# Design review: a minibinder for a prolyl-tRNA synthetase associated domain

The target is a prolyl-tRNA synthetase associated domain-containing protein from Bacillaceae, and the sequence used here may be a single domain of it. The binder is a 76-residue minibinder. Every structure and outcome below is a computed prediction, and none comes from an assay.

Target sequence: MEKVPDSYKSTLQKMVYESLTKLQISFKRVITDEAISMEDCIEINQKLDMKMVKTLLLCNSKKTRFYLFITTADKPFKSKDFSNALDISRVSFAPPELMESILGVKIGAATVFGVLMDKENVVQVVFDRDVLLEEWYGCSDGTTTGYMKVKTKLIVNNFLTYAKHIPTVIEV

Starting binder: QLSDELKDEIDDLFNSFKFMALAYLLYEAYEEAAERGRLSDEEVRRRFAKKLEGFSEEIRERAMKILDKMLEERRR

Predicted structure:
């Protein structure tokens, strides 16, 4: 097992590493300055030898249902296509206050691990099928300075089962 | 209710690496106006402009133009 952080920057980050340890899910991680540019993301991908996913929090107009959409970084997000694939009314981007209260993250740090915070089960995890074709799943650890890779099947089958969030898969 | 054209424009901000955060901030501003009893357009603009402190003039101008479109569509 890779070494966990010496200290945690957030409640979510702590829960992430505690959960991976409990589940015996192996990971490799890097610590970086805040990743705010495309060049920063390229460097992280190179260090971990993986392609980081793009993770978005979306919601319905009433803010009663949320979608954590996970897609490939190179694919433009189109909210109309996303909503049509799920046969729902067109989504909007979730307010940052709700991203923080529901997932425990700030803008830029959205991660599948945020569903650990979703005790009310208001978040539906949605995978772009192309994400599931990759052996390695690269993502934030809930911060803008910590990144990791994990085997995709362990995220989908082991972690999401533990987090009680059954994902939906779409093609966009 | 926001038009598809305006939602497309906001999607384009998200897809721009430089402006990605603006997509979230614009919907937050729109929601805040609705949830707080329909604040005046000037008050919504003032609150949003304050959130944009620290962004470049280019970013602030683009975000304010889109917010004005969102507020106009709200009034229809």
């Amino acid at each position: 097992m890779e070494k966990v952080p010496d200290s945690y920057k957030s409640t979510l980050q702590k829960m992430v590493y505690e959960s991976l340890t409990k589940l015996q899910i192996s990971f490799k991680r890097v610590i970086t300055d805040e990743a705010i540019s495309m060049e920063d993301c390229i460097e992280i991908n190179q260090k971990l030898d993986m392609k980081m996913v793009k993770t978005l929090l979306l919601c319905n107009s009433k803010k009663t249902r949320f979608y954590l959409f996970i897609t490939t970084a190179d694919k433009p997000f189109k909210s109309k296509d996303f909503s049509n694939a799920l046969d729902i009314s067109r989504v909007s981007f979730a307010p940052p206050e709700l991203m923080e209260s529901i997932l425990g993250v700030k803008i830029g740090a959205a991660t599948v691990f945020g569903v650990l915070m979703d005790k009310e089960n208001v978040v539906q995890v949605v995978f772009d099928r192309d994400v599931l074709l990759e052996e390695w799943y690269g993502c934030s650890d809930g911060t803008t300075t910590g990144y990791m890779k994990v085997k995709t099947k362990l995220i989908v089958n082991n972690f999401l089962t533990y987090a009680k969030h059954i994902p939906t898969v779409i093609e966009v | 209710q926001l038009s598809d054209e305006l939602k497309d424009e906001i999607d384009d901000l998200f897809n721009s690496f430089k402006f990605m955060a603006l997509a979230y901030l614009l919907y937050e501003a729109y929601e805040e106006a609705a949830e707080r009893g329909r604040l005046s357009d000037e008050e919504v603009r003032r609150r949003f402009a304050k959130k944009l402190e620290g962004f470049s003039e280019e970013i602030r101008e683009r975000a304010m133009k889109i917010l004005d479109k969102m507020l106009e569509e709200r009034r229809r």

The site combines strands, loops and short stretches of helix. It has a hydrophobic patch made of the target's L56, F77 and F93, with polar and charged groups around it, including K54, K63, S79 and R90.

In the starting model, the binder's helix 1 brings D4, D8 and D11 up to the target's R90, lays F14 on the hydrophobic patch and hydrogen bonds through N15 to the backbone of the target's F77. A short loop passes the target's S37 and M38. Helix 2 then surrounds the target's F93 with A23, Y24 and Y27, and reaches the target's K63 with E31.

Each trial makes one or more swaps in the current lead, the best design up to that point, and is compared with it. Swaps are always in the binder.

## The loop and the start of helix 2

Trial 1 is A21S, and binding to the target after this swap is predicted to improve. Position 21 opens helix 2, where alanine and serine alike only graze the target's I107, so the contacts do not explain the gain. A serine hydroxyl can hydrogen bond to exposed backbone at the start of a helix, which may steady the binder's own shape. A21S is carried forward.

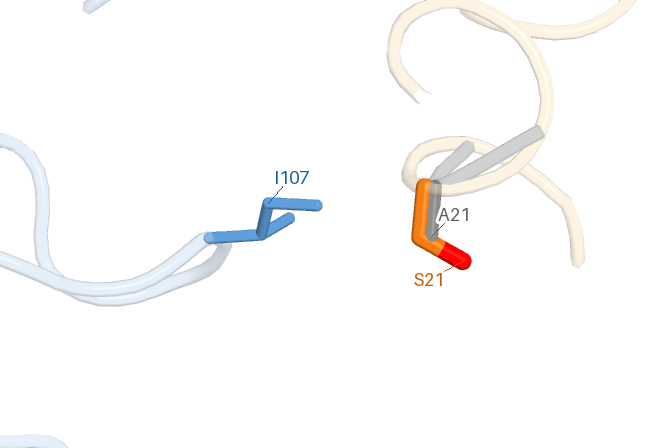
A21S beside the target's I107, with the old side chain in gray, the new one in orange and target residues in blue. Only one of the repeated predictions is pictured each time, with dashes for its possible hydrogen bonds; only those that persist from model to model count as bonds in the text.

Trial 2 is A23P. With this swap, the modelled complex appears more stable than with the current lead. Proline rests against the target's F93 as alanine does, while the binder's F17 loses touch with the target's M38. Proline is often tolerated in the first turn of a helix, and here it plausibly stiffens the backbone while offering a compact, nonpolar surface to the aromatic ring. A23P joins the lead.

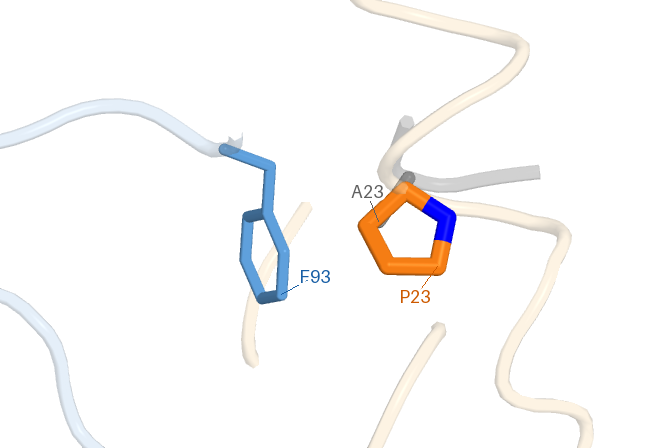
A23P with the target's F93.

Trial 3 evaluates M20N, and this binder is predicted to bind about as strongly as the current lead. The loop methionine only brushes the target's M38, K54, T55, L56 and I107, and asparagine makes no lasting contact. Elsewhere, the binder's I10 meets the target's F93 and its S21 settles against I107. There seems to be little to lose at position 20, and the lead keeps methionine.

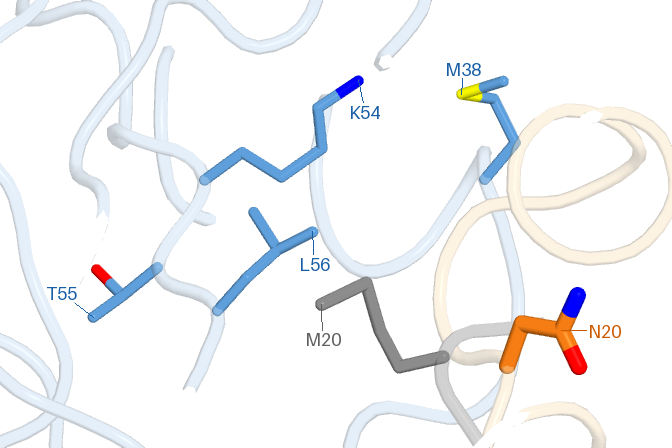
M20N with the target's M38, K54, T55 and L56.

Trial 4 is F19Y, which looks like an improvement in the prediction. Phenylalanine at this loop position lies against the target's S37, whereas tyrosine has no consistent partner in this model. The contacts therefore give no reason for the gain, although a hydroxyl may make a partly exposed ring more comfortable in water. F19Y is carried forward.

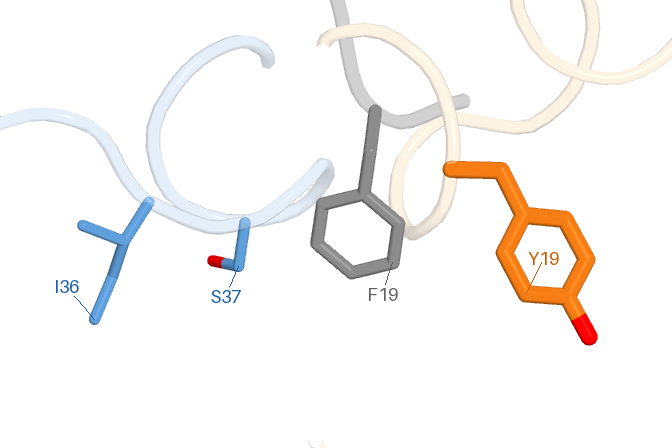
F19Y with the target's I36 and S37.

## Helix 2 along the target's K63 and F93

Trial 5 is E31K, which is predicted to leave the binder holding the target far less tightly. Glutamate lies against the target's K63 and forms a salt bridge with it. With lysine in its place, the binder cannot be placed on the target with any confidence. The likely cause is that an attraction becomes a repulsion between like charges, though the trial cannot tell whether the lost bridge or the added positive charge matters more. The swap is dropped.

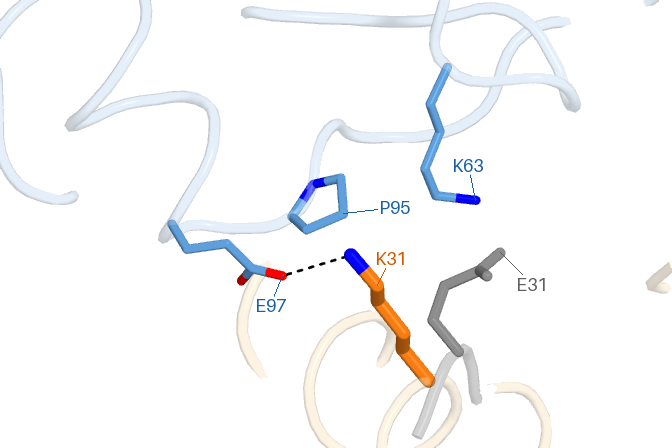
E31K with the target's K63, P95 and E97.

Trial 6 is Y27M, and the computed complex is likely no tighter or looser than with the current lead. Tyrosine covers the target's S92 and F93, while methionine keeps only F93. Elsewhere, the binder's I10 reaches F93, its M20 meets the target's M38, and its K18 forms a backbone-to-backbone hydrogen bond with M38. A flexible hydrophobic side chain seems able to stand in for the ring, perhaps helped by these adjustments. The lead keeps Y27.

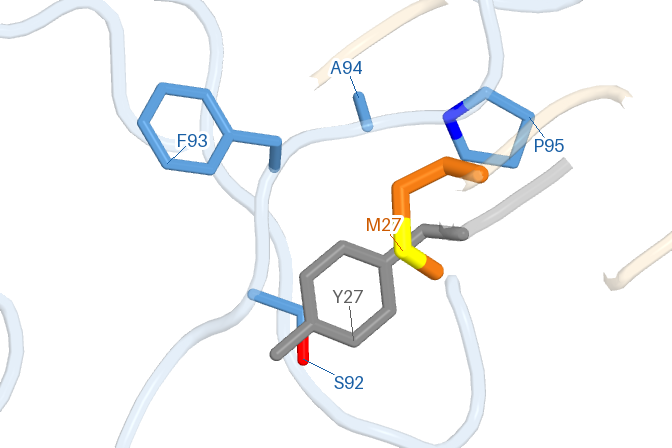
Y27M with the target's S92, F93, A94 and P95.

## Helix 1 and its partners

Trial 7 is F17V, after which predicted binding is reduced. In the current lead, F17 sits at the end of helix 1 and spreads over the target's I36, S37, M38 and C41. Valine keeps none of these contacts, presumably because it is too short. The loop finds others, with the binder's K18 bonding to the backbone of the target's M38 and forming a salt bridge with E39, and its Y19 leaning on I36. These apparently do not make up for the ring, and F17 stays.

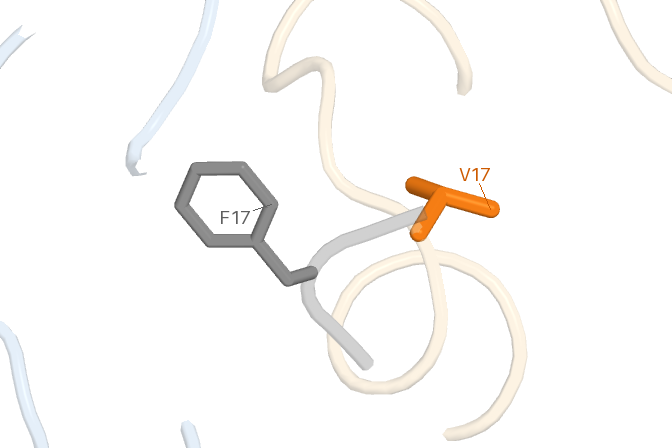
F17V, with the old binder laid onto the new pose and no target residue close enough to be drawn.

Trial 8 is N15R, and the modelled complex carrying it appears far less stable than the current lead's. Both side chains touch the target's P76, but only asparagine hydrogen bonds to the backbone of F77. A bond to backbone demands a particular length and angle, which the short amide seems to supply and the long arginine does not. Positive charge near the target's K54 and K78 may add to the cost. N15 is retained.

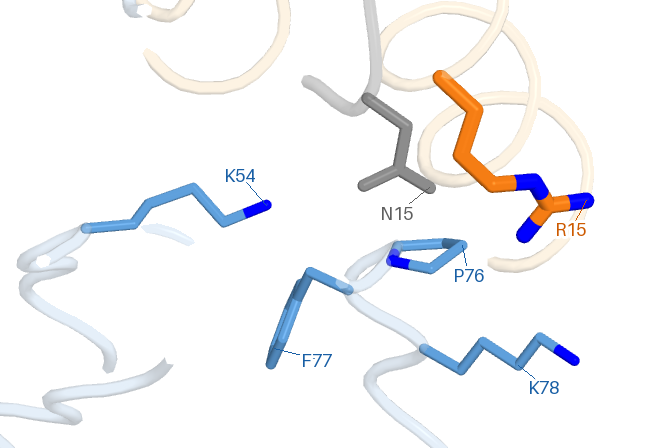
N15R with the target's K54, P76, F77 and K78.

Trial 9 evaluates D8Q, and this binder is expected to bind much more weakly than the current lead. Aspartate forms a salt bridge with the target's R90, and glutamine replaces it with a neutral hydrogen bond. Since the partner stays the same, the result suggests that the negative charge itself matters, even with the binder's D4 and D11 nearby. D8 stays.

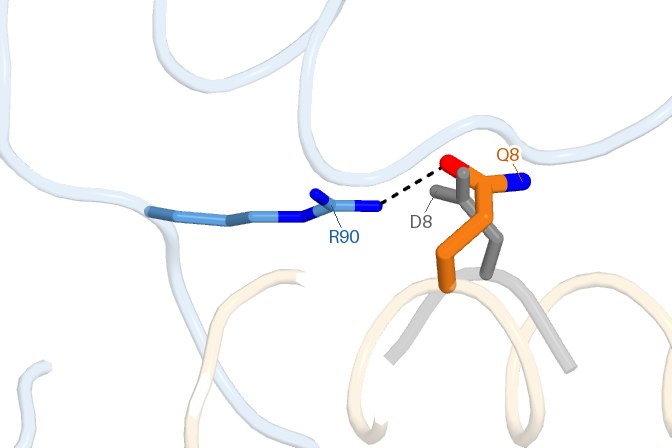
D8Q with the target's R90.

## The hydrophobic patch and its rim

Trial 10 combines F14M, S16T, E31Y and R76Q, and the mutant looks like an improvement in the prediction. In helix 1, M14 keeps the phenylalanine's contacts with the target's L56, F77 and F93 but gives up K54. In helix 2, Y31 still lies along the target's K63, without the salt bridge. Binder positions 16 and 76 have no lasting contact before or after. The loop also engages more, with the binder's K18 bonding backbone to backbone with the target's M38, its Y19 meeting I36 and its M20 meeting M38.

No single swap can take the credit, and all four are carried forward. The result does show that a design can do well without the bridge to K63, which points to repulsion as the larger problem with E31K.

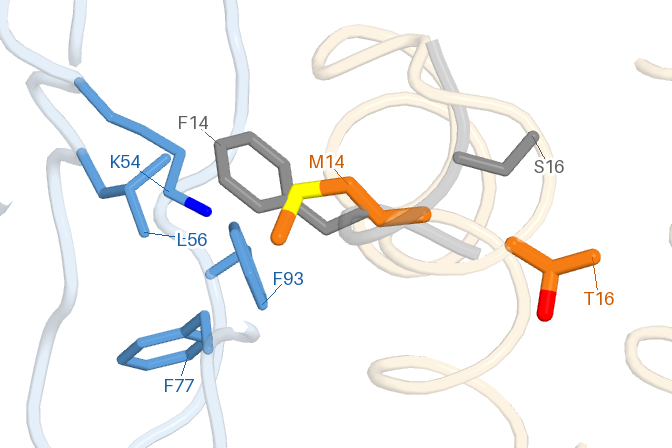
F14M and S16T with the target's K54, L56, F77 and F93.

Trial 11 is P23W, which is predicted to leave the binder attached far less tightly. Proline sits directly against the target's F93, and with tryptophan no reliable binding arrangement emerges. Alanine and proline both fit here, so the simplest inference is that the space is too small for an indole ring. The lead keeps P23.

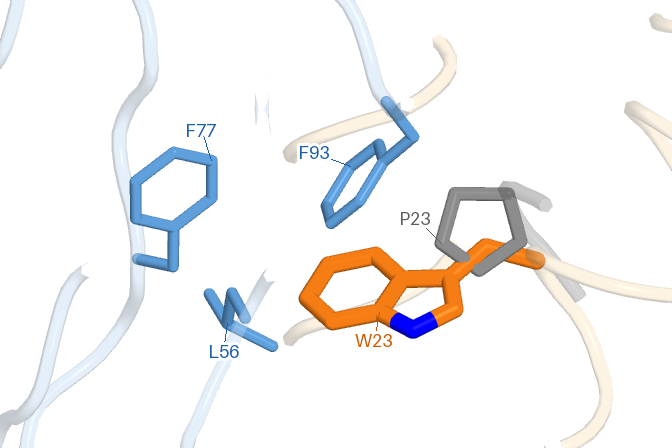
P23W with the target's L56, F77 and F93.

Trial 12 combines K7D, D11L, Y27S and Y31W, and the computed complex is likely far looser than with the current lead. In helix 1, D7 gives up the lysine's hydrogen bond to the backbone of the target's R90, but gains a salt bridge with R90 and a hydrogen bond to S79. L11 touches the target's F77, K78, S79 and F93, but loses the aspartate's bridge to R90 and its bonds to the side chain and backbone of S79.

In helix 2, S27 trades the tyrosine's cover of the target's S92 and F93 for a hydrogen bond to the F93 backbone. W31 extends beyond K63 to the target's P95, E97 and L98, and the binder's R36 pairs with E97. Meanwhile, the binder's D4 loses its backbone hydrogen bond to R90, D8 loses its salt bridge, and M14 leaves the target's L56. The blame cannot be divided, but the new contacts seem a poor exchange for the disrupted network around R90. All four swaps are dropped.

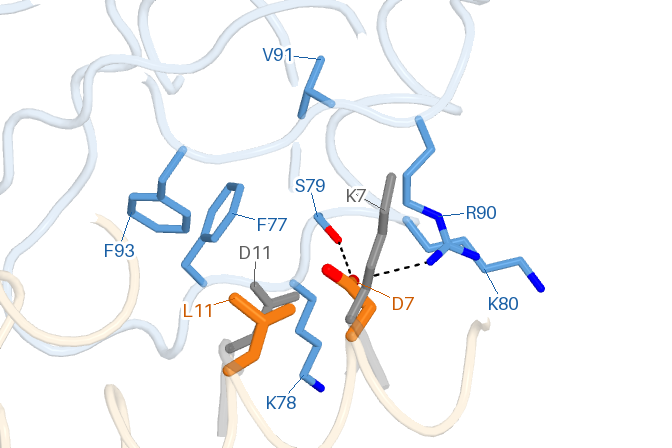
D11L and K7D with the target's F77, K78, S79, K80, R90, V91 and F93.

Trial 13 is M14I, and predicted binding after this swap is sharply reduced. Methionine spans the target's L56, F77 and F93, whereas isoleucine reaches only F93. A new salt bridge between the binder's R36 and the target's E97 does not rescue it. Phenylalanine and methionine both cover the patch, so the need seems to be for reach as well as hydrophobicity, and isoleucine is shorter and branches close to the backbone. M14 stays.

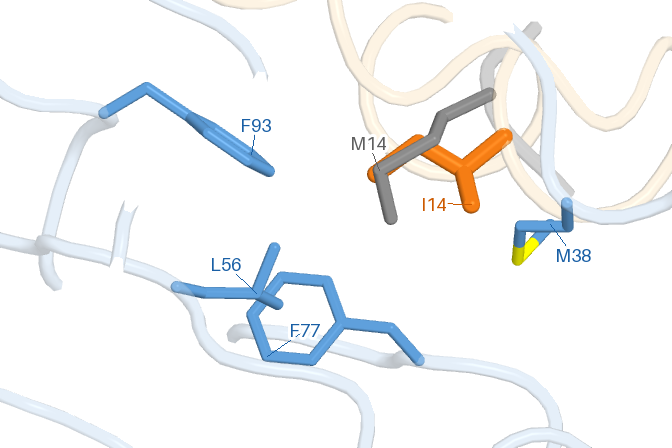
M14I with the target's M38, L56, F77 and F93.

Trial 14 is M20V, and the modelled complex appears about as stable as the current lead's. Methionine now lies against the target's M38, K54 and L56, and valine keeps K54 and L56. Together with M20N, this suggests that the loop position contributes little through its side chain. The lead is unchanged.

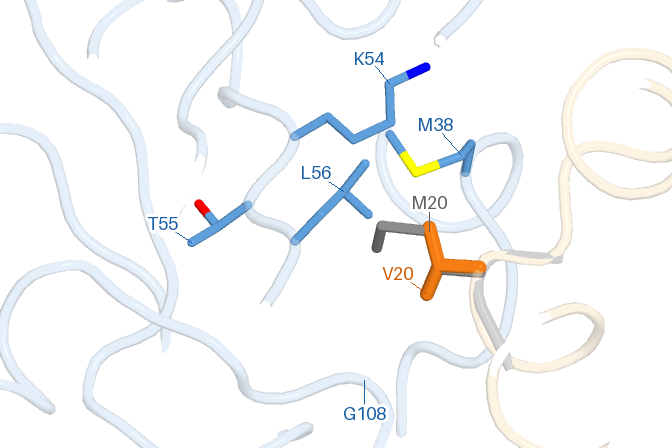
M20V with the target's M38, K54, T55, L56 and G108.

Trial 15 evaluates K7R, D11L, N15D and Y31F together, and this binder is predicted to bind far more weakly than the current lead. It has no dependable placement on the target, so only the old contacts can be read. K7 bonds to the backbone of the target's R90, D11 links S79 and R90, N15 bonds to the backbone of F77, and Y31 lies along K63. Leucine cannot make the polar bonds of D11, and aspartate lacks the hydrogen bond donor of N15. Either could matter, but neither is isolated, and all four swaps are dropped.

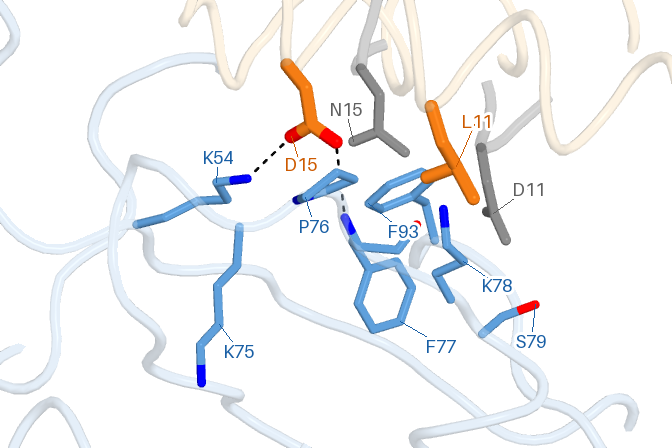
D11L and N15D with the target's K54, K75, P76, F77, K78, S79 and F93.

## The resulting complex

The best design overall comes from trial 10 and carries F14M, S16T, F19Y, A21S, A23P, E31Y and R76Q. Its predicted binding is far better than that of the starting binder, and its interface is modelled with confidence.

Final binder: QLSDELKDEIDDLMNTFKYMSLPYLLYEAYYEAAERGRLSDEEVRRRFAKKLEGFSEEIRERAMKILDKMLEERRQ

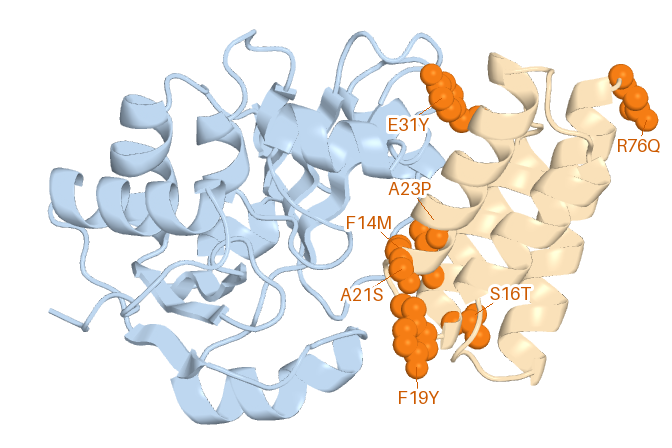
The whole final complex, with the target in pale blue, the binder in pale orange and the side chains that differ from the start as orange spheres.

## What this target wants

The predictions favor an acidic face on helix 1, with the binder's D4, D8 and D11 meeting the target's R90, and K7 bonding to its backbone. The evidence is clearest for D8, where a neutral amide costs heavily. D11 also holds the target's S79, and both designs carrying D11L fare very poorly, though always alongside other swaps. At binder position 15, they favor asparagine for its bond to the backbone of the target's F77.

On the hydrophobic patch, they favor a binder residue 14 long enough to span L56, F77 and F93, such as methionine or phenylalanine, and a compact residue 23, with proline ahead of alanine. Position 27 accepts tyrosine or methionine against F93. The binder's Y24 bonds to the backbone of the target's L57 and touches F93, P96, M99 and I107, but no trial tests it.

Around the binder's loop, the predictions favor Y19 and S21 for reasons the contacts leave open. They prefer phenylalanine to valine at 17, although F17 is not among the final model's steady contacts, and position 20 is forgiving. Beside the target's K63, glutamate and tyrosine both work at binder position 31.

The swaps they most clearly disfavor are lysine at 31, tryptophan at 23, isoleucine at 14, arginine at 15 and glutamine at 8. Taken together, these suggest avoiding like charge next to the target's lysines, bulk crowded against F93, short side chains over the hydrophobic patch, and loss of the polar bonds that anchor helix 1.